Client: The site I care about has a cysteine set in a helix, with alanines and tyrosines nearby. It belongs to a putative gamma-glutamylcyclotransferase from Actinomycetes.

The target sequence is: MDRLSERRQPLFVYGTLLFPQILRALLGRVPDSAPAAAPGWRAAPLAAHPYPALVPASGTASGRLLSELTEAECRVIDTYEGDGYDVRRLSLVGGEEGWGFVADGPVDAAPGDWDPDAFAAEHLDAYVEACTALRARLLPSPPA

My starting minibinder, 63 residues long, is: MSVYLLAEMLIEAILRFLREAAANGGRMSPEDRRRLRAIIALLIYVIYQEIQYRRRHRRRRHR

Predicted starting complex, target first:
């Protein structure tokens, strides 16, 4: 299984991990990031899920690169993304490379681009609670 | 993103809110009630969408 690690960075994010609120809930901090774009990809809405998938397309997917993730943070993100996605090397605008989660099989992609504003309005609060619960489960000792 | 993990974490978040309310005499702040409603709404949405997806398609990998 192709998973995120310290050797498979920086991480290109295009969906729910764009949100600092989710990163803070999941990791306990907001990693440094920079704007990035992946030609030949689209962050597609999924018919059955609130989160997107990165699919091949003629356009360019906008996102960010997260840098200097620790090995522990990589494992949290791997768990968060689950076994339906694999990490792949992506060629980015400007000649840089990044690693991104891509669905490891066919997805029911809808037309257009995933809408982060709609996600934030409808789902962000609940996602933050879910990510908080996940982080608490993965910590070696309970914080409370 | 795994839909199973998301559902599991939403359920865990619900249980945490309920345990806190039980420890607090059955009381929950208005903000905590709002958060709980949002968690439940997303869980219902996720379950409903997954059921509809499975009715239309076969998954190539298990969840």
């Amino acid at each position: 299984m192709d998973r995120l690690s310290e050797r498979r960075q920086p991480l290109f994010v295009y969906g729910t991990l764009l949100f600092p609120q989710i990163l803070r809930a999941l990791l306990g901090r907001v990693p440094d990031s920079a704007p990035a774009a992946a030609p030949g990809w689209r962050a597609a809405p999924l018919a059955a899920h609130p989160y997107p998938a990165l699919v091949p397309a003629s356009g360019t997917a906008s996102g960010r690169l997260l840098s200097e993730l620790t090995e522990a943070e990589c494992r949290v993100i791997d768990t968060y993304e689950g076994d339906g996605y694999d990490v792949r090397r992506l060629s980015l605008v400007g000649g840089e490379e990044g690693w991104g989660f891509v669905a490891d099989g066919p997805v029911d992609a809808a037309p257009g681009d995933w809408d982060p504003d709609a996600f934030a309005a409808e789902h962000l609060d609940a996602y933050v609670e879910a990510c908080t619960a996940l982080r608490a489960r993965l910590l070696p000792s309970p914080p409370a | 993103m795994s839909v199973y993990l998301l559902a599991e974490m939403l359920i865990e978040a619900i249980l945490r809110f309920l345990r806190e309310a039980a420890a607090n005499g059955g009381r929950m702040s208005p903000e905590d009630r709002r958060r709980l409603r949002a968690i439940i709404a997303l869980l219902i949405y996720v379950i409903y969408q997954e059921i509809q997806y499975r009715r239309r398609h076969r998954r190539r990998r298990h969840r």

Consultant: The structures and binding outcomes I describe are all computed, and none is measured. Mutations are always in the binder, and each candidate is compared with the working design, meaning the best so far.

Client: On the binder's first helix, M9 rests against target A130, A133, L134 and R137. On the second, L42 meets target H123, A126 and Y127. Does binding get worse or better with M9V/L42M?

Consultant: Worse, most likely. M42 keeps the same partners, but V9 reaches only target A130 and L134, and binder V3 loses target H49. Valine may be too short, though either mutation could be responsible.

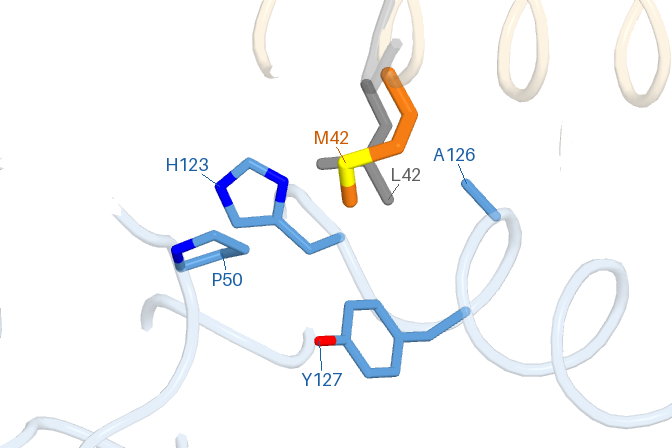
L42M is shown with target P50, H123, A126 and Y127, the old side chain in gray, the new in orange and target residues in blue. These views use one predicted model apiece and draw its polar contacts as dashes; the discussion ignores those that don't recur across predictions.

Client: L42V/E50S changes that same leucine, plus a glutamate that grazes target H49. Tell me plainly whether it helps or harms binding.

Consultant: It harms predicted binding badly, and no reliable bound structure emerges. Valine might fall short of the target's H123 and Y127 rings, but there are no contacts to confirm that.

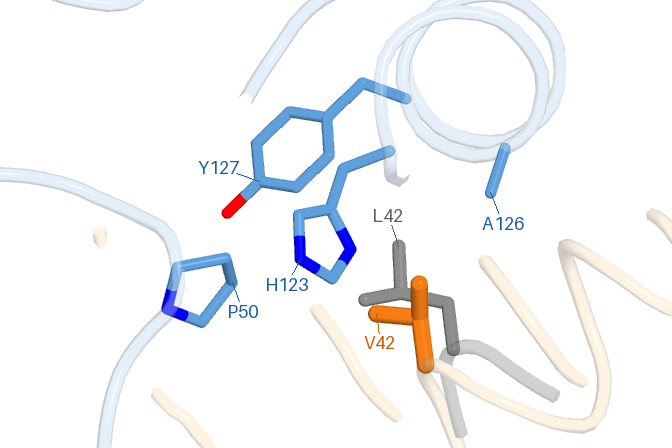
L42V is shown with target P50, H123, A126 and Y127.

Client: Binder V3 touches target H49 and has a backbone hydrogen bond to target Y51, while R35 forms a salt bridge with target E129. What happens if we go with V3Y/R35N?

Consultant: Binding is expected to get much weaker, and the binder's placement is again uncertain. Asparagine gives up the charge pairing and tyrosine may crowd the target loop; I can't separate the two.

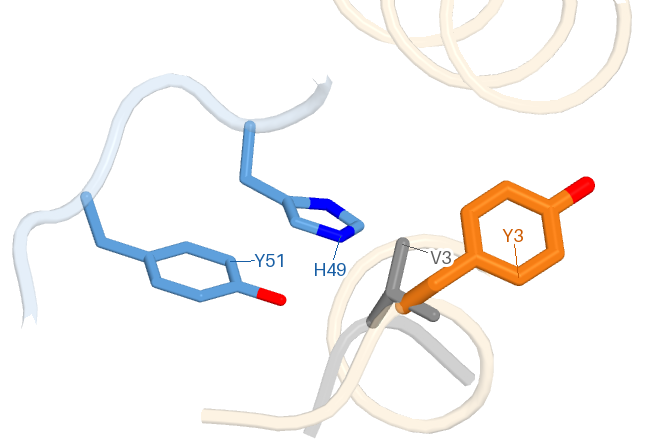
V3Y is shown beside target H49 and Y51.

Client: Binder E12 lies against target A133 and pairs with target R137. How does E12D/R35K look, given that it also changes the partner of target E129?

Consultant: Very promising: predicted binding improves greatly, and this becomes the working design. Both salt bridges survive, binder L6 gains target Y51, and M9 gains target Y80 and C131. Shorter charged side chains may let the first helix settle closer, though the credit belongs to the pair.

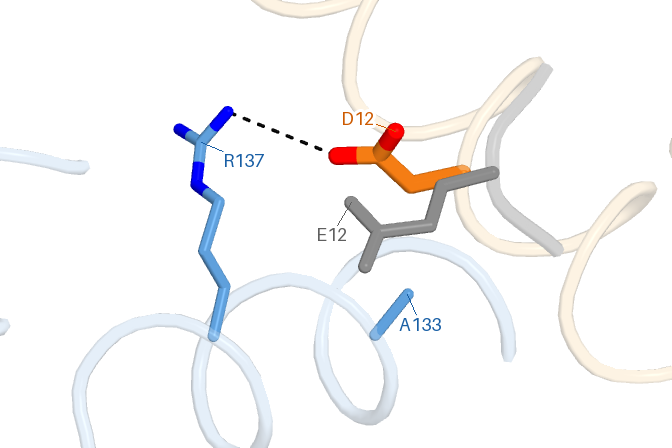
E12D is shown with target A133 and R137.

Client: V3F/D12E replaces the valine beside target H49 and Y51 and lengthens the acid facing target R137 again. What does it do to affinity?

Consultant: It lowers predicted affinity sharply. E12 still pairs with R137, but F3 only skims H49 and Y51, without the backbone hydrogen bond. The looser loop contact, the longer acid or both could be at fault.

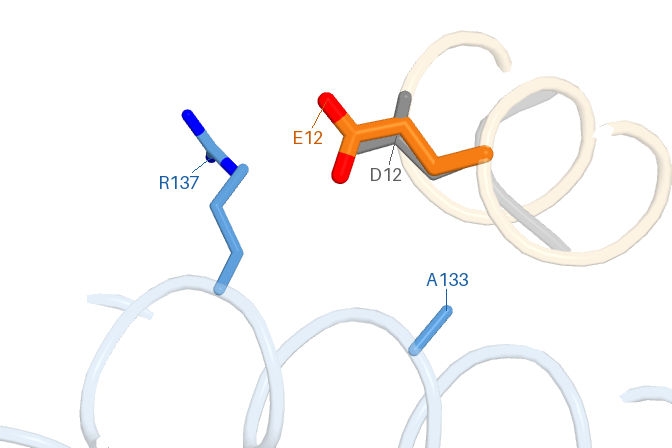
D12E is shown with target A133 and R137.

Client: Binder I39 sits against target A126 and E129. How would you characterise the impact of I39V on the bound state?

Consultant: The modelled bound state is stabilised, so I39V is carried forward. V39 touches the same residues, so the contacts don't explain the gain. Perhaps a smaller side chain fits more easily against the target helix.

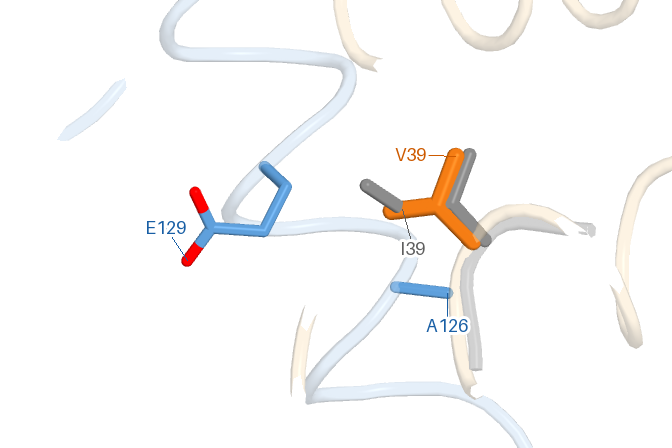
I39V is shown with target A126 and E129.

Client: Binder M9 now nestles among target Y80, A130, C131 and L134, and V3 still meets target H49 and Y51. Is binding worse or better with V3F/M9V?

Consultant: Worse, most likely. F3 makes no lasting contact, and V9 touches target A130, A133 and L134 but misses Y80 and C131. Binder R16 gains a salt bridge to target E129, apparently too little to offset the lost packing.

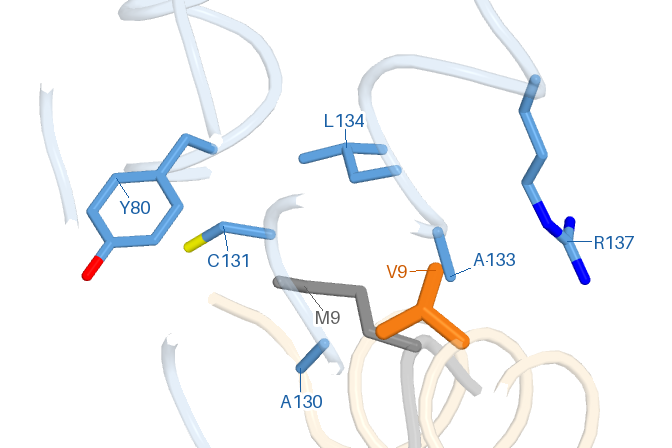
M9V is shown with target Y80, A130, C131, A133, L134 and R137.

Client: Binder I51 has no consistent contact with the target. Does I51M help or harm?

Consultant: Neither, really, by the prediction. Methionine doesn't engage the target either, which probably explains why. The working design keeps I51.

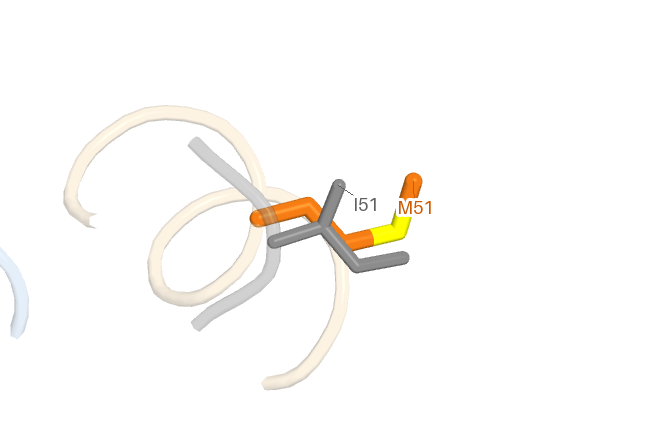
I51M is shown with no target residue near enough to draw.

Client: Binder Y45 leans on target P50 and H123. What happens to binding with Y45L?

Consultant: Nothing really; it's predicted to be roughly unchanged. L45 only brushes H123, which suggests the ring's full contact is dispensable. Y45 stays.

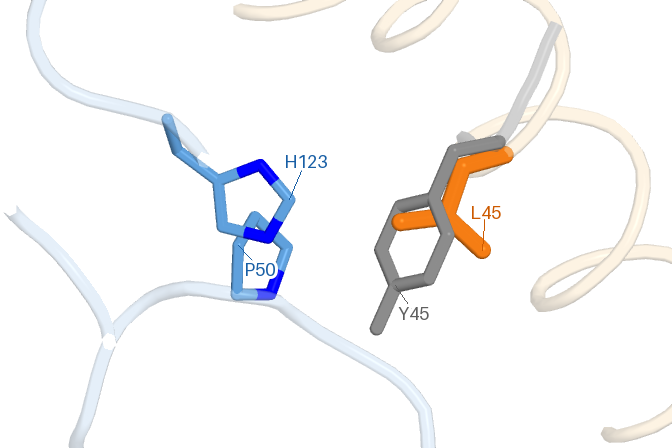
Y45L is shown with target P50 and H123.

Client: Binder A7 has no regular target partner, while L42 faces target H123, A126 and Y127. How does A7V/L42F look?

Consultant: Promising: computed binding improves, and both mutations join the working design. F42 keeps those neighbours and adds target P50, while V7 stays off the interface. Binder E50 also gains a hydrogen bond to target H49. A ring filling the space between proline and aromatic side chains is a plausible cause, but a contribution from V7 can't be excluded.

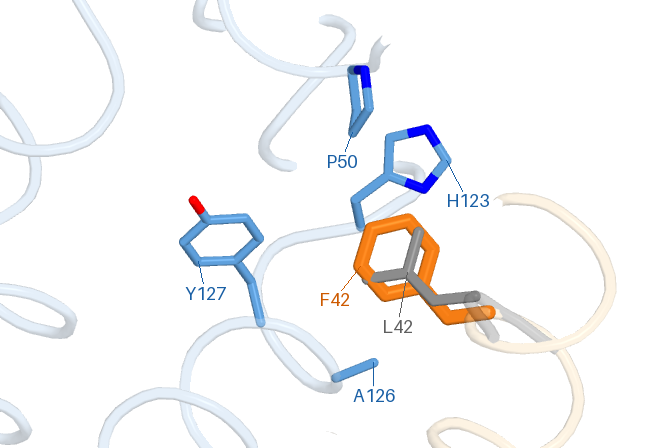
L42F is shown with target P50, H123, A126 and Y127.

Client: F42Y/Y45E alters that ring and the tyrosine now resting on target H123. What does it do to affinity?

Consultant: It lowers expected affinity a great deal. Y42 retains the phenylalanine's partners, but E45 loses hold of the target, and binder L6 and E50 lose target Y51 and H49, respectively. A hydroxyl and a charge may be costly where packing shuts out water.

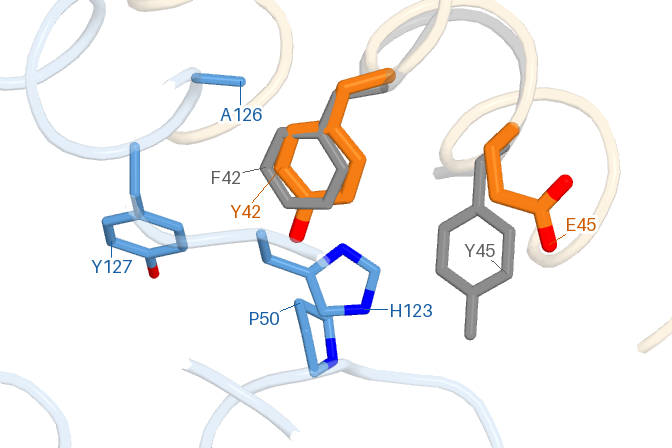
F42Y/Y45E is shown with target P50, H123, A126 and Y127.

Client: Binder L5 presses against target Y80, and E50 has its hydrogen bond to target H49. How does L5Y/E50Q affect the bound state?

Consultant: The modelled bound state is strongly destabilised. Y5 makes only glancing contact with target T79, Y80, L134 and R137, and Q50 bonds to the backbone of target A48 instead. Binder E8 loses its salt bridge to R137, perhaps disturbed by the bulky tyrosine.

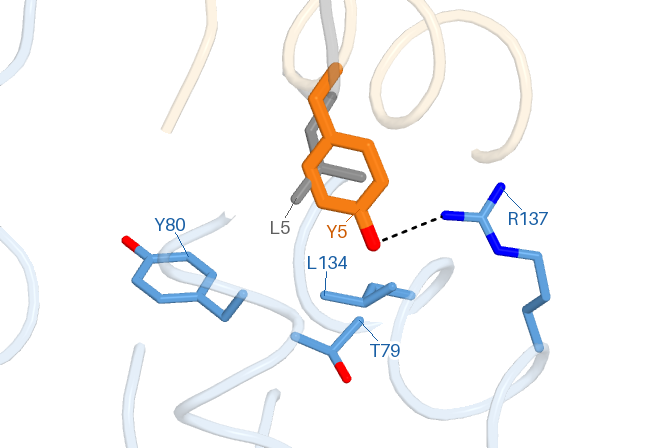
L5Y is shown with target T79, Y80, L134 and R137.

Client: Binder Y53 lies across target A47, A48 and D108, hydrogen bonding to the aspartate, and V3 adjoins target H49 and Y51. Does binding get worse or better with V3F/Y53H?

Consultant: Most likely neither, so the working design stands. H53 still touches A48 and D108, and F3 keeps the backbone bond to Y51. Phenylalanine seems tolerable here, which casts suspicion on D12E in the earlier pairing, although the background differs.

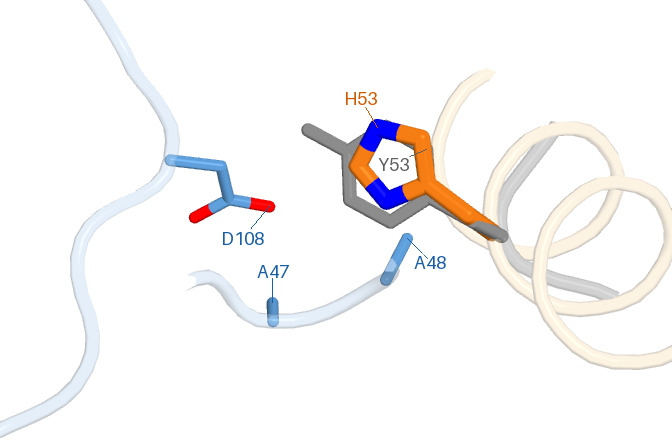
Y53H is shown with target A47, A48 and D108.

Client: Binder H57 hardly reaches target D108, while M9 contacts target Y80, A130, C131 and L134. Tell me plainly whether M9W/H57K helps or harms.

Consultant: It harms predicted binding. K57 makes a salt bridge with D108, but W9 misses C131 and binder L5 loses Y80. The rigid indole is probably too broad to go where methionine goes.

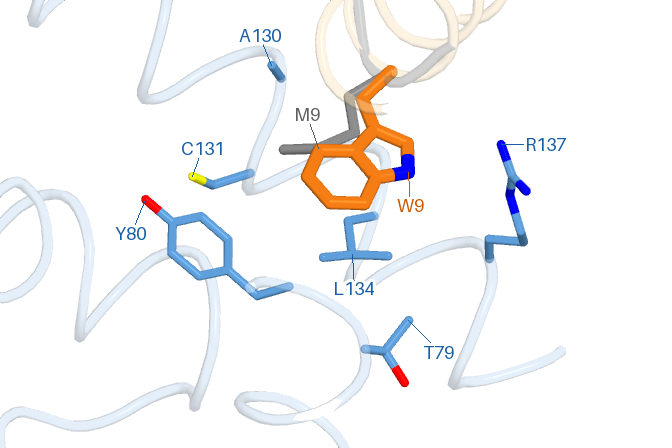
M9W is shown with target T79, Y80, A130, C131, L134 and R137.

Client: What happens with M9V alone, starting from those same methionine contacts?

Consultant: Binding is predicted to get weaker. V9 touches target A130, L134 and R137 but gives up Y80 and C131, and binder V3 loses its backbone bond to target Y51. This isolates the mutation, and suggests that a short, branched side chain lacks the necessary reach.

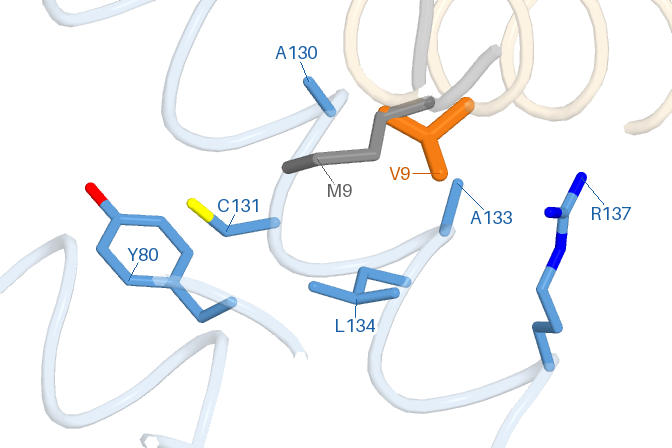
M9V is shown with target Y80, A130, C131, A133, L134 and R137.

Client: Binder A13 sits against target E129, and Y45 against target H123. How does A13N/Y45E look?

Consultant: Very poor; predicted binding deteriorates steeply, with no dependable bound arrangement. Asparagine may not fit alanine's space. Y45E also features in another large loss, but neither candidate isolates it.

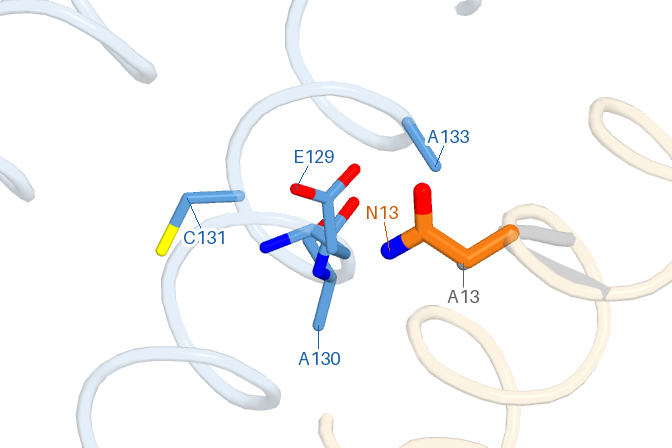
A13N is laid onto the earlier design's pose, with target E129, A130, C131 and A133.

Client: M9K/Y45H changes the methionine beside target Y80 and C131 and the tyrosine on target H123. What does it do to affinity?

Consultant: It lowers computed affinity severely, and the binder can't be placed with confidence. I suspect the cost of burying lysine's charge in a nonpolar hollow, though H45 may contribute.

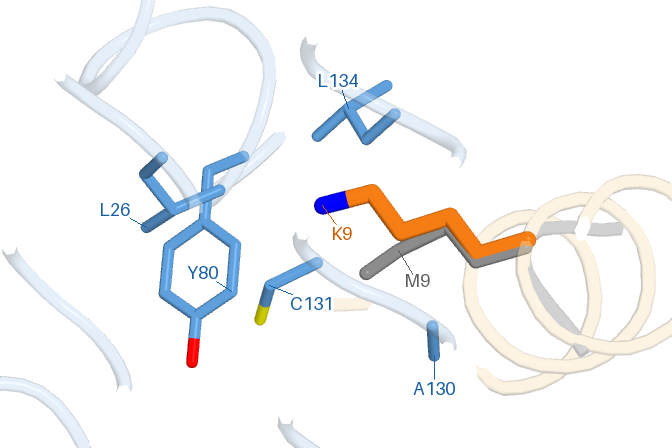
M9K is laid onto the earlier design's pose, with target L26, Y80, A130, C131 and L134.

Client: Which design comes out best overall?

Consultant: The one carrying A7V/E12D/R35K/I39V/L42F. It is predicted to bind far better than the start, and its interface is modelled with confidence.

Its sequence is: MSVYLLVEMLIDAILRFLREAAANGGRMSPEDRRKLRAVIAFLIYVIYQEIQYRRRHRRRRHR

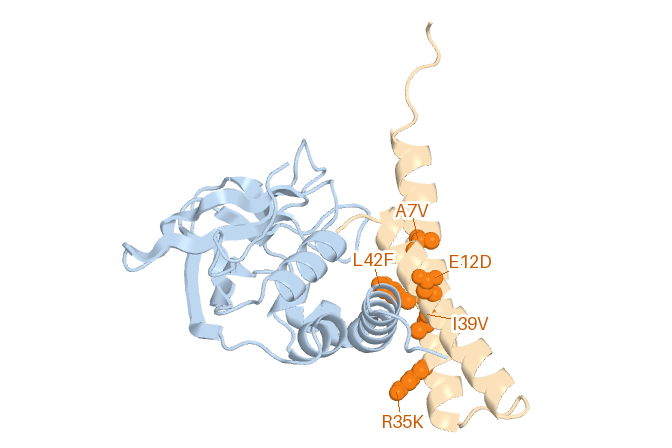
The whole final complex is shown with the target in pale blue, the binder in pale orange and side chains that differ from the start as orange spheres.

Client: So what does this target want from a binder?

Consultant: The predictions favor a closely fitted nonpolar core. Binder position 9 does best with a long, flexible methionine reaching target Y80 and C131, and the best design has phenylalanine at 42, among target P50, H123, A126 and Y127. Binder L5 and L6 cover the target's tyrosines, while M1 and V3 make backbone hydrogen bonds with target E81 and Y51.

Around that core, they favor compact side chains and complementary charges: valine at 39, and D12 together with K35, facing target R137 and E129. Binder E8 and R34 add salt bridges to target R137 and D125. There appears to be more latitude at binder position 51, at 53, and for leucine at 45.

They argue against valine at 9. From paired mutations only, they also disfavor tryptophan or lysine there, valine or tyrosine at 42, tyrosine at 3 or 5, asparagine at 13 or 35, and glutamate at 45. In these candidates, an extra salt bridge at the rim does not make up for poorer packing in the core.